# Fitting an antibody to a nucleotidyl transferase domain

A binder at this site had to cover greasy side chains while accommodating the charges around them. The target, a polymerase nucleotidyl transferase domain-containing protein from Bacteroidota, presented a largely hydrophobic strand flanked by helices bearing lysines and acidic residues. Every structure and binding outcome described here was computed, not measured.

Target sequence: MIEKSIILGLILKIANSINPDKIFLIGSYASGNANNDSDIDLLVIKETKEPKYKRSIEIQRLLIGTKLPVDVVVYTNEEFEKEKNKNYSFVNVAIQDAQLMYERK

Starting antibody Fv: VH: QVQLVQSGAEVKKPGSSVKVSCKVSGGSFLFRPINWVRQAPGQGLEWMGRIWPLSGITNYAQKFQGRVTITADESTSTAYMELSSLRSEDTAVYYCARGLSKNRLDIWGQGTMVTVSS VL: DIQMTQSPSSLSASVGDRVTITCQASQDIGNWLNWYQHKPGKAPNLLISDASNLQTGVPSRFSGSGSGTHFTFTISSLQPEDIATYYCQHGYSTPPYTFGQGTKLEIK

Residues are numbered sequentially along each chain. Each trial was compared with the reference, the best design up to that point.

## The strand and the neighbouring helix

Trial 1 combined heavy-chain R32Y and I57M, which sharply lowered predicted affinity. R32 had formed a salt bridge with target D97, while I57 lay against target L100, M101 and Y102. The variant could not be placed reliably. Either the lost charge or the more flexible methionine could have been responsible.

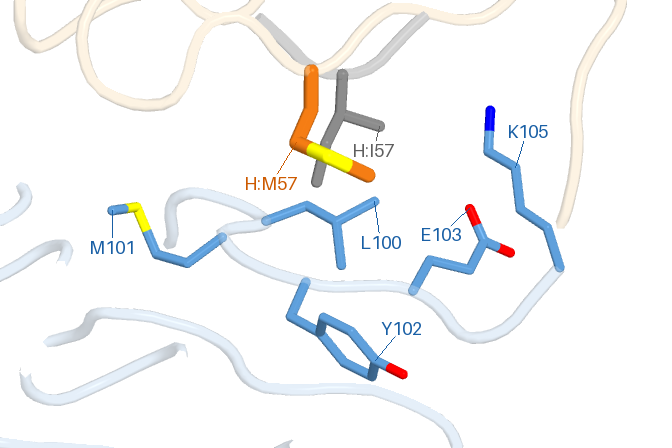
Heavy-chain I57M, with the old side chain gray, the new one orange and target residues, including L100, M101 and Y102, blue. Here and below, any dashes link polar atoms that lie close in one sampled model; some don't hold up in repeat predictions, and the text doesn't count them.

With light-chain Y92A, in trial 2, the binder underperformed the reference in the prediction. The tyrosine had rested against target N85 and hydrogen-bonded to it. Alanine left the binding mode uncertain, perhaps because a methyl group offered this polar helix little in exchange.

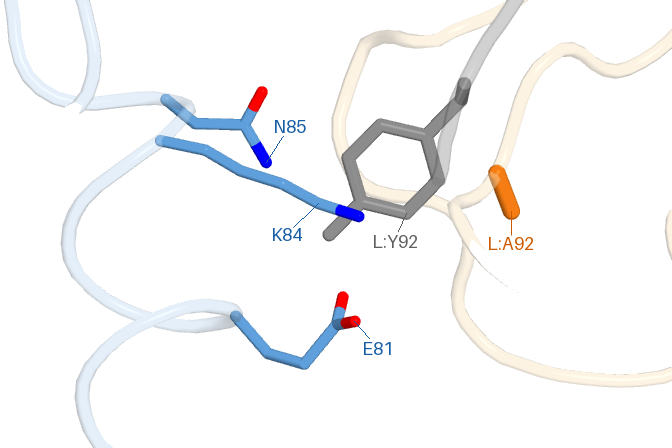
Light-chain Y92A beside target E81, K84 and N85.

Trial 3 paired heavy-chain L54F with light-chain T94S, and predicted affinity increased. The leucine had touched target K4 and M101. Phenylalanine also reached L8, L25 and Q99, and its backbone hydrogen-bonded to K4, suggesting room for a larger hydrophobic group. Light-chain S94 turned a glancing contact with target K22 into a hydrogen bond. Heavy-chain F31 gained contact with target S31 but lost its backbone hydrogen bond to Q99. Both swaps entered the reference, their separate contributions unknown.

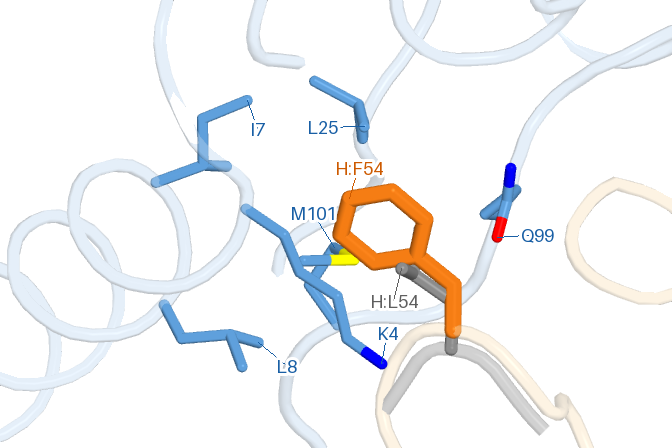
Heavy-chain L54F among target K4, L8, L25, Q99 and M101.

In trial 4, light-chain W32F was a predicted step backward. Tryptophan had lain against target K84 and hydrogen-bonded to N85. Phenylalanine, smaller and lacking the indole NH, gave no dependable complex, so ring size, hydrogen bonding or both probably mattered.

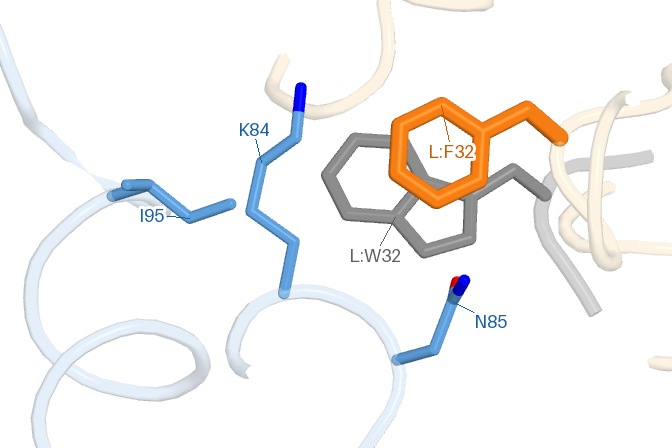
Light-chain W32F near target K84, N85 and I95.

Heavy-chain W52F and light-chain Y92D together improved modelled binding in trial 5. The smaller heavy-chain ring kept target Q99 and L100 but gave up A98, and heavy-chain F54 lost its backbone hydrogen bond to K4. Light-chain Y92, by then only brushing target E81 and N85, became an aspartate that formed a salt bridge with K84. That charge pairing was a plausible source of the gain, though it was not tested alone. Both swaps were carried forward.

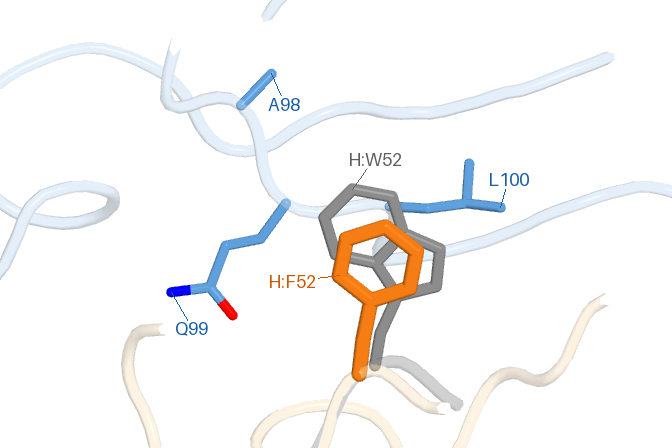
Heavy-chain W52F beside target A98, Q99 and L100.

The trial 6 variant, heavy-chain S55L with light-chain D92Q, fell far below the reference in predicted binding. S55 had hydrogen-bonded to the backbone of target L100 and touched M101, while D92 had paired with K84. The swaps removed a hydroxyl and a charge at once, and either loss might explain why no clear binding mode emerged.

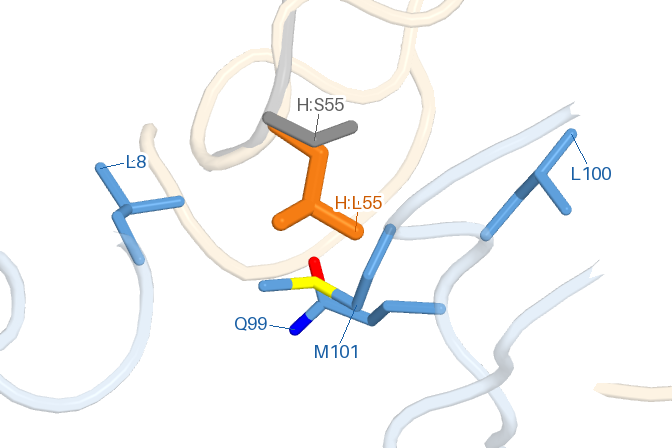
Heavy-chain S55L, laid onto the earlier design's pose, near target Q99, L100 and M101.

Trial 7 introduced heavy-chain F52V and light-chain S93Q, greatly lowering predicted affinity. F52 had covered target Q99 and L100, and S93 had hydrogen-bonded to K84. The new complex was unresolved. Valine may have been too short to replace the ring, or glutamine too long for the serine's place.

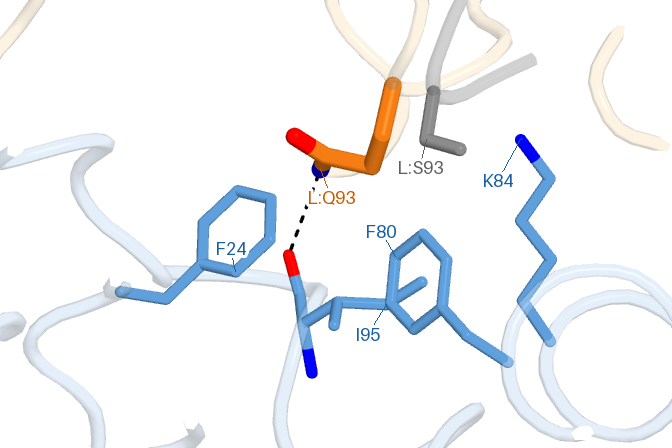
Light-chain S93Q near target F80, K84 and I95.

With heavy-chain R32S and light-chain S93T, in trial 8, the modelled binder performed like the reference. R32 no longer held its original salt bridge and only grazed target A30 and S31; serine made no lasting contact. Light-chain T93 preserved the hydrogen bond to target K84 and added contact with F80 and I95, while heavy-chain F31 gained target A30. The extra contacts brought no net benefit, and neither swap was kept.

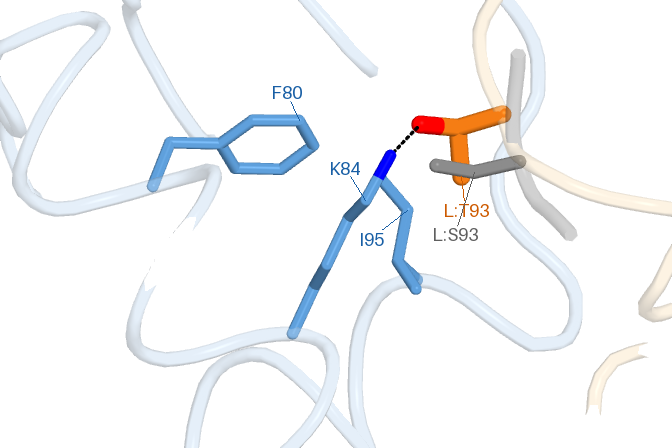
Light-chain S93T beside target F80, K84 and I95.

## Heavy-chain contacts along the strand

In trial 9, heavy-chain I57E greatly decreased predicted affinity. Isoleucine had covered target L100, M101 and Y102, whereas the glutamate variant found no convincing placement. Burying a carboxylate against this hydrophobic stretch was probably costly, and nearby target E103 may have added repulsion.

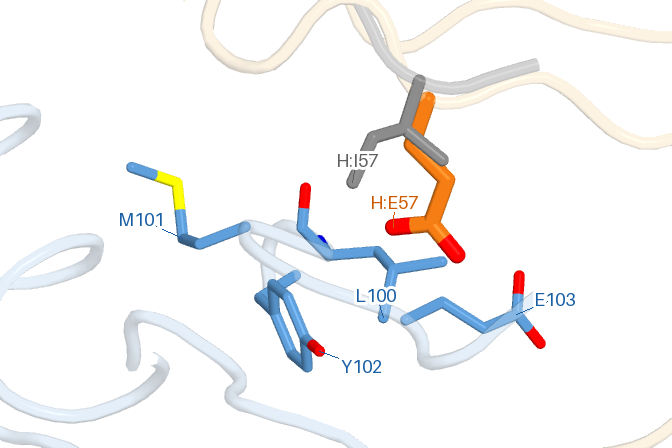
Heavy-chain I57E, laid onto the earlier design's pose, beside target L100, M101, Y102 and E103.

Trial 10, heavy-chain F31W with I57L, was a predicted step down. W31 kept the contact with target G32 and added a backbone hydrogen bond to Q99, and heavy-chain F54 regained its bond to K4. Leucine, however, retained target L100 and Y102 while losing M101. Isoleucine's particular shape may therefore have mattered, although the larger ring at heavy-chain 31 could also have been at fault.

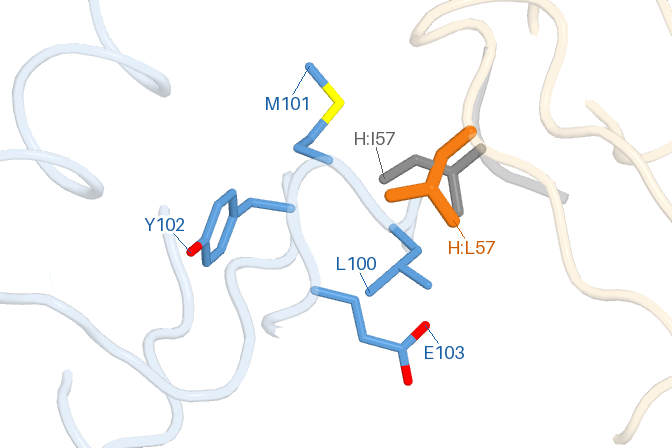
Heavy-chain I57L beside target L100, M101 and Y102.

## Heavy-chain CDR3 and CDR1

Modelled binding improved after heavy-chain L100W in trial 11. The leucine had made no persistent target contact, but tryptophan reached target D97. Its broad ring probably extended the interface, while also offering an NH suited to an acidic neighbour. This variant became the reference.

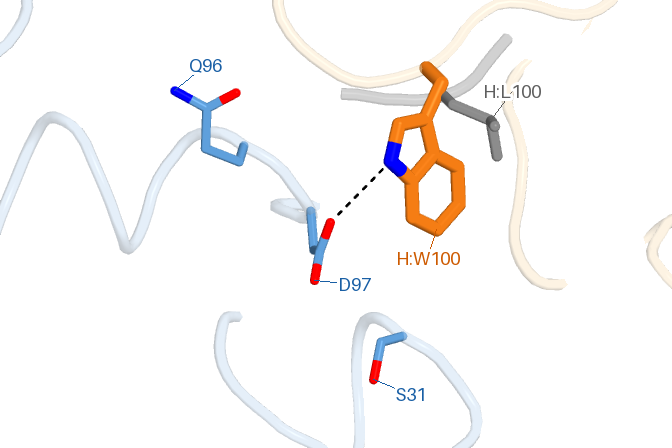
Heavy-chain L100W near target S31, Q96 and D97.

The heavy-chain P33T variant of trial 12 outperformed the reference in the prediction and replaced it. Neither proline nor threonine touched the target consistently, so direct contacts did not explain the gain. Elsewhere in the heavy chain, F31 recovered its backbone hydrogen bond to target Q99, I57 gained contact with Y102, and F54 lost L8. Removing proline's constraint may have let the loops settle differently.

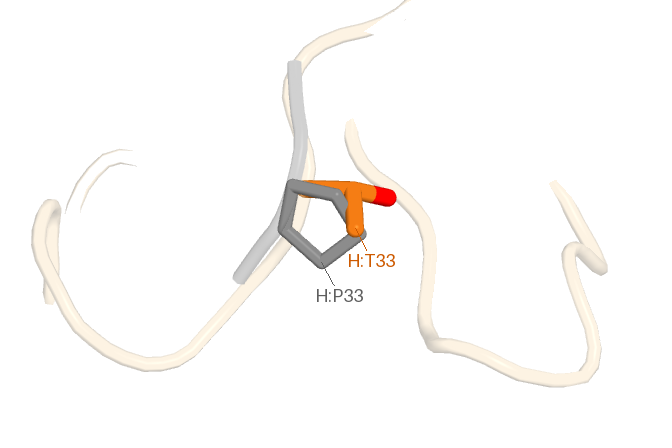
Heavy-chain P33T, with no target residue close enough to be drawn.

Trial 13 combined heavy-chain S101T and R104K, keeping predicted affinity at baseline. S101 had touched target A98; threonine instead met I95 and hydrogen-bonded to the A98 backbone. Lysine lost the arginine's faint contact with target Q96. These conservative swaps seemed to rearrange contacts without strengthening the interface, and they were not retained.

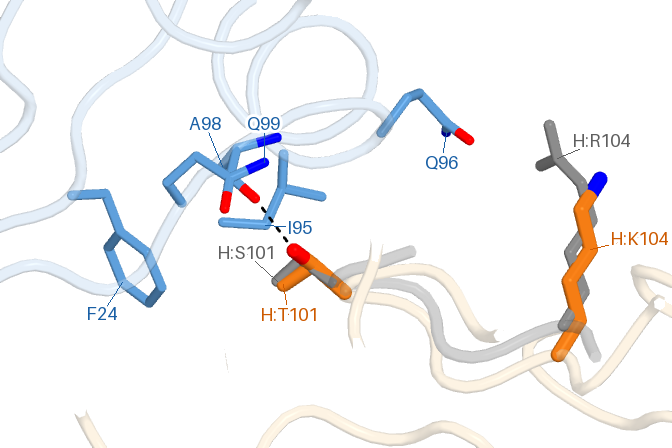
Heavy-chain S101T and R104K near target I95, Q96 and A98.

## Light-chain CDR3 and heavy-chain CDR2

In trial 14, light-chain S93P weakened predicted binding. Serine had only skimmed target F80, K84 and I95, whereas proline sat against I95. That added contact did not explain the decline. Proline may have distorted the loop beside light-chain D92, and it lacked the hydroxyl shared by serine and threonine.

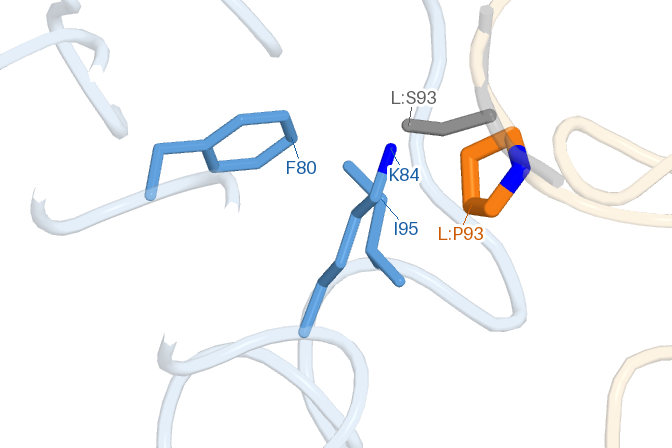
Light-chain S93P beside target F80, K84 and I95.

Heavy-chain F52P, in trial 15, was a large predicted step backward. The phenyl ring had covered target Q99 and L100, and without it the antibody could not be positioned with confidence. Together with the valine variant, this suggested a need for an aromatic side chain, though proline may also have bent the loop.

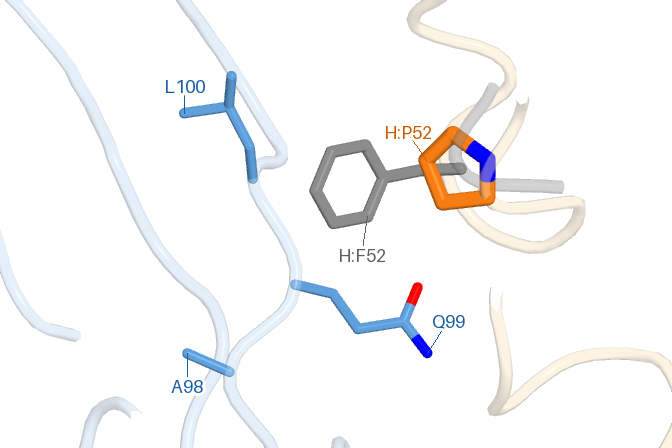
Heavy-chain F52P near target A98, Q99 and L100.

Modelled binding was much reduced after heavy-chain P53K in trial 16. Proline had made only marginal contact with target K4, and the lysine variant had no well-defined bound arrangement. Proline probably shaped the turn between heavy-chain F52 and F54, and a positive charge near target K4 may also have been unfavourable.

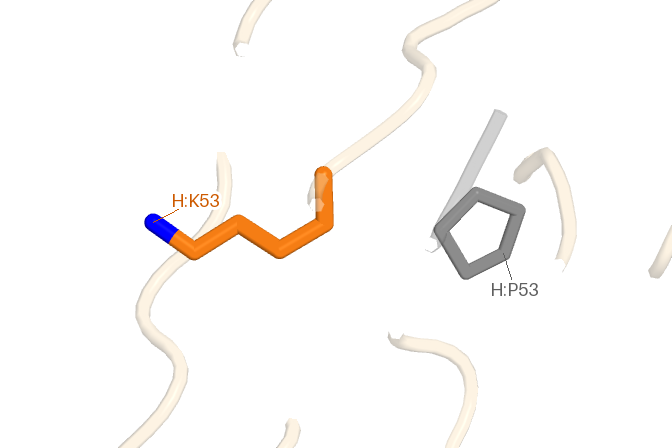
Heavy-chain P53K, with no target residue close enough to be drawn.

## The assembled interface

The best design came from trial 12 and carried heavy-chain P33T, W52F, L54F and L100W with light-chain Y92D and T94S. It was predicted to bind far better than the starting antibody, through a confidently modelled interface.

Final sequence: VH: QVQLVQSGAEVKKPGSSVKVSCKVSGGSFLFRTINWVRQAPGQGLEWMGRIFPFSGITNYAQKFQGRVTITADESTSTAYMELSSLRSEDTAVYYCARGWSKNRLDIWGQGTMVTVSS VL: DIQMTQSPSSLSASVGDRVTITCQASQDIGNWLNWYQHKPGKAPNLLISDASNLQTGVPSRFSGSGSGTHFTFTISSLQPEDIATYYCQHGDSSPPYTFGQGTKLEIK

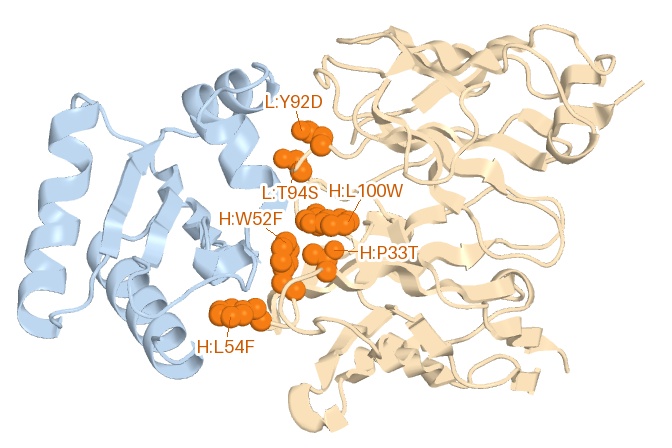
The whole final complex, with the target pale blue, the binder pale orange and side chains that differ from the start as orange spheres.

## What the target asked of a binder

Along the target's Q99–Y102 strand, the predictions favoured aromatic rings at heavy-chain 52 and 54 and isoleucine at 57, with S55 hydrogen-bonding to the strand's backbone. Heavy-chain F31 covered target S31 and G32, while heavy-chain N59 and E74 supplied polar partners for target E103 and K4.

Around the helices, they favoured tryptophan at heavy-chain 100, which in the final model also hydrogen-bonded to target D97, and tryptophan at light-chain 32, against target K84 and I95. Light-chain D92 paired with K84 despite the like charge of nearby target E81, and a small hydroxyl side chain suited light-chain 93.

The predictions argued against an acid at heavy-chain 57, losing the aromatic ring at heavy-chain 52, shrinking light-chain W32 and placing proline at light-chain 93. Residues with little target contact also counted: the models preferred threonine to proline at heavy-chain 33, but proline to lysine at 53.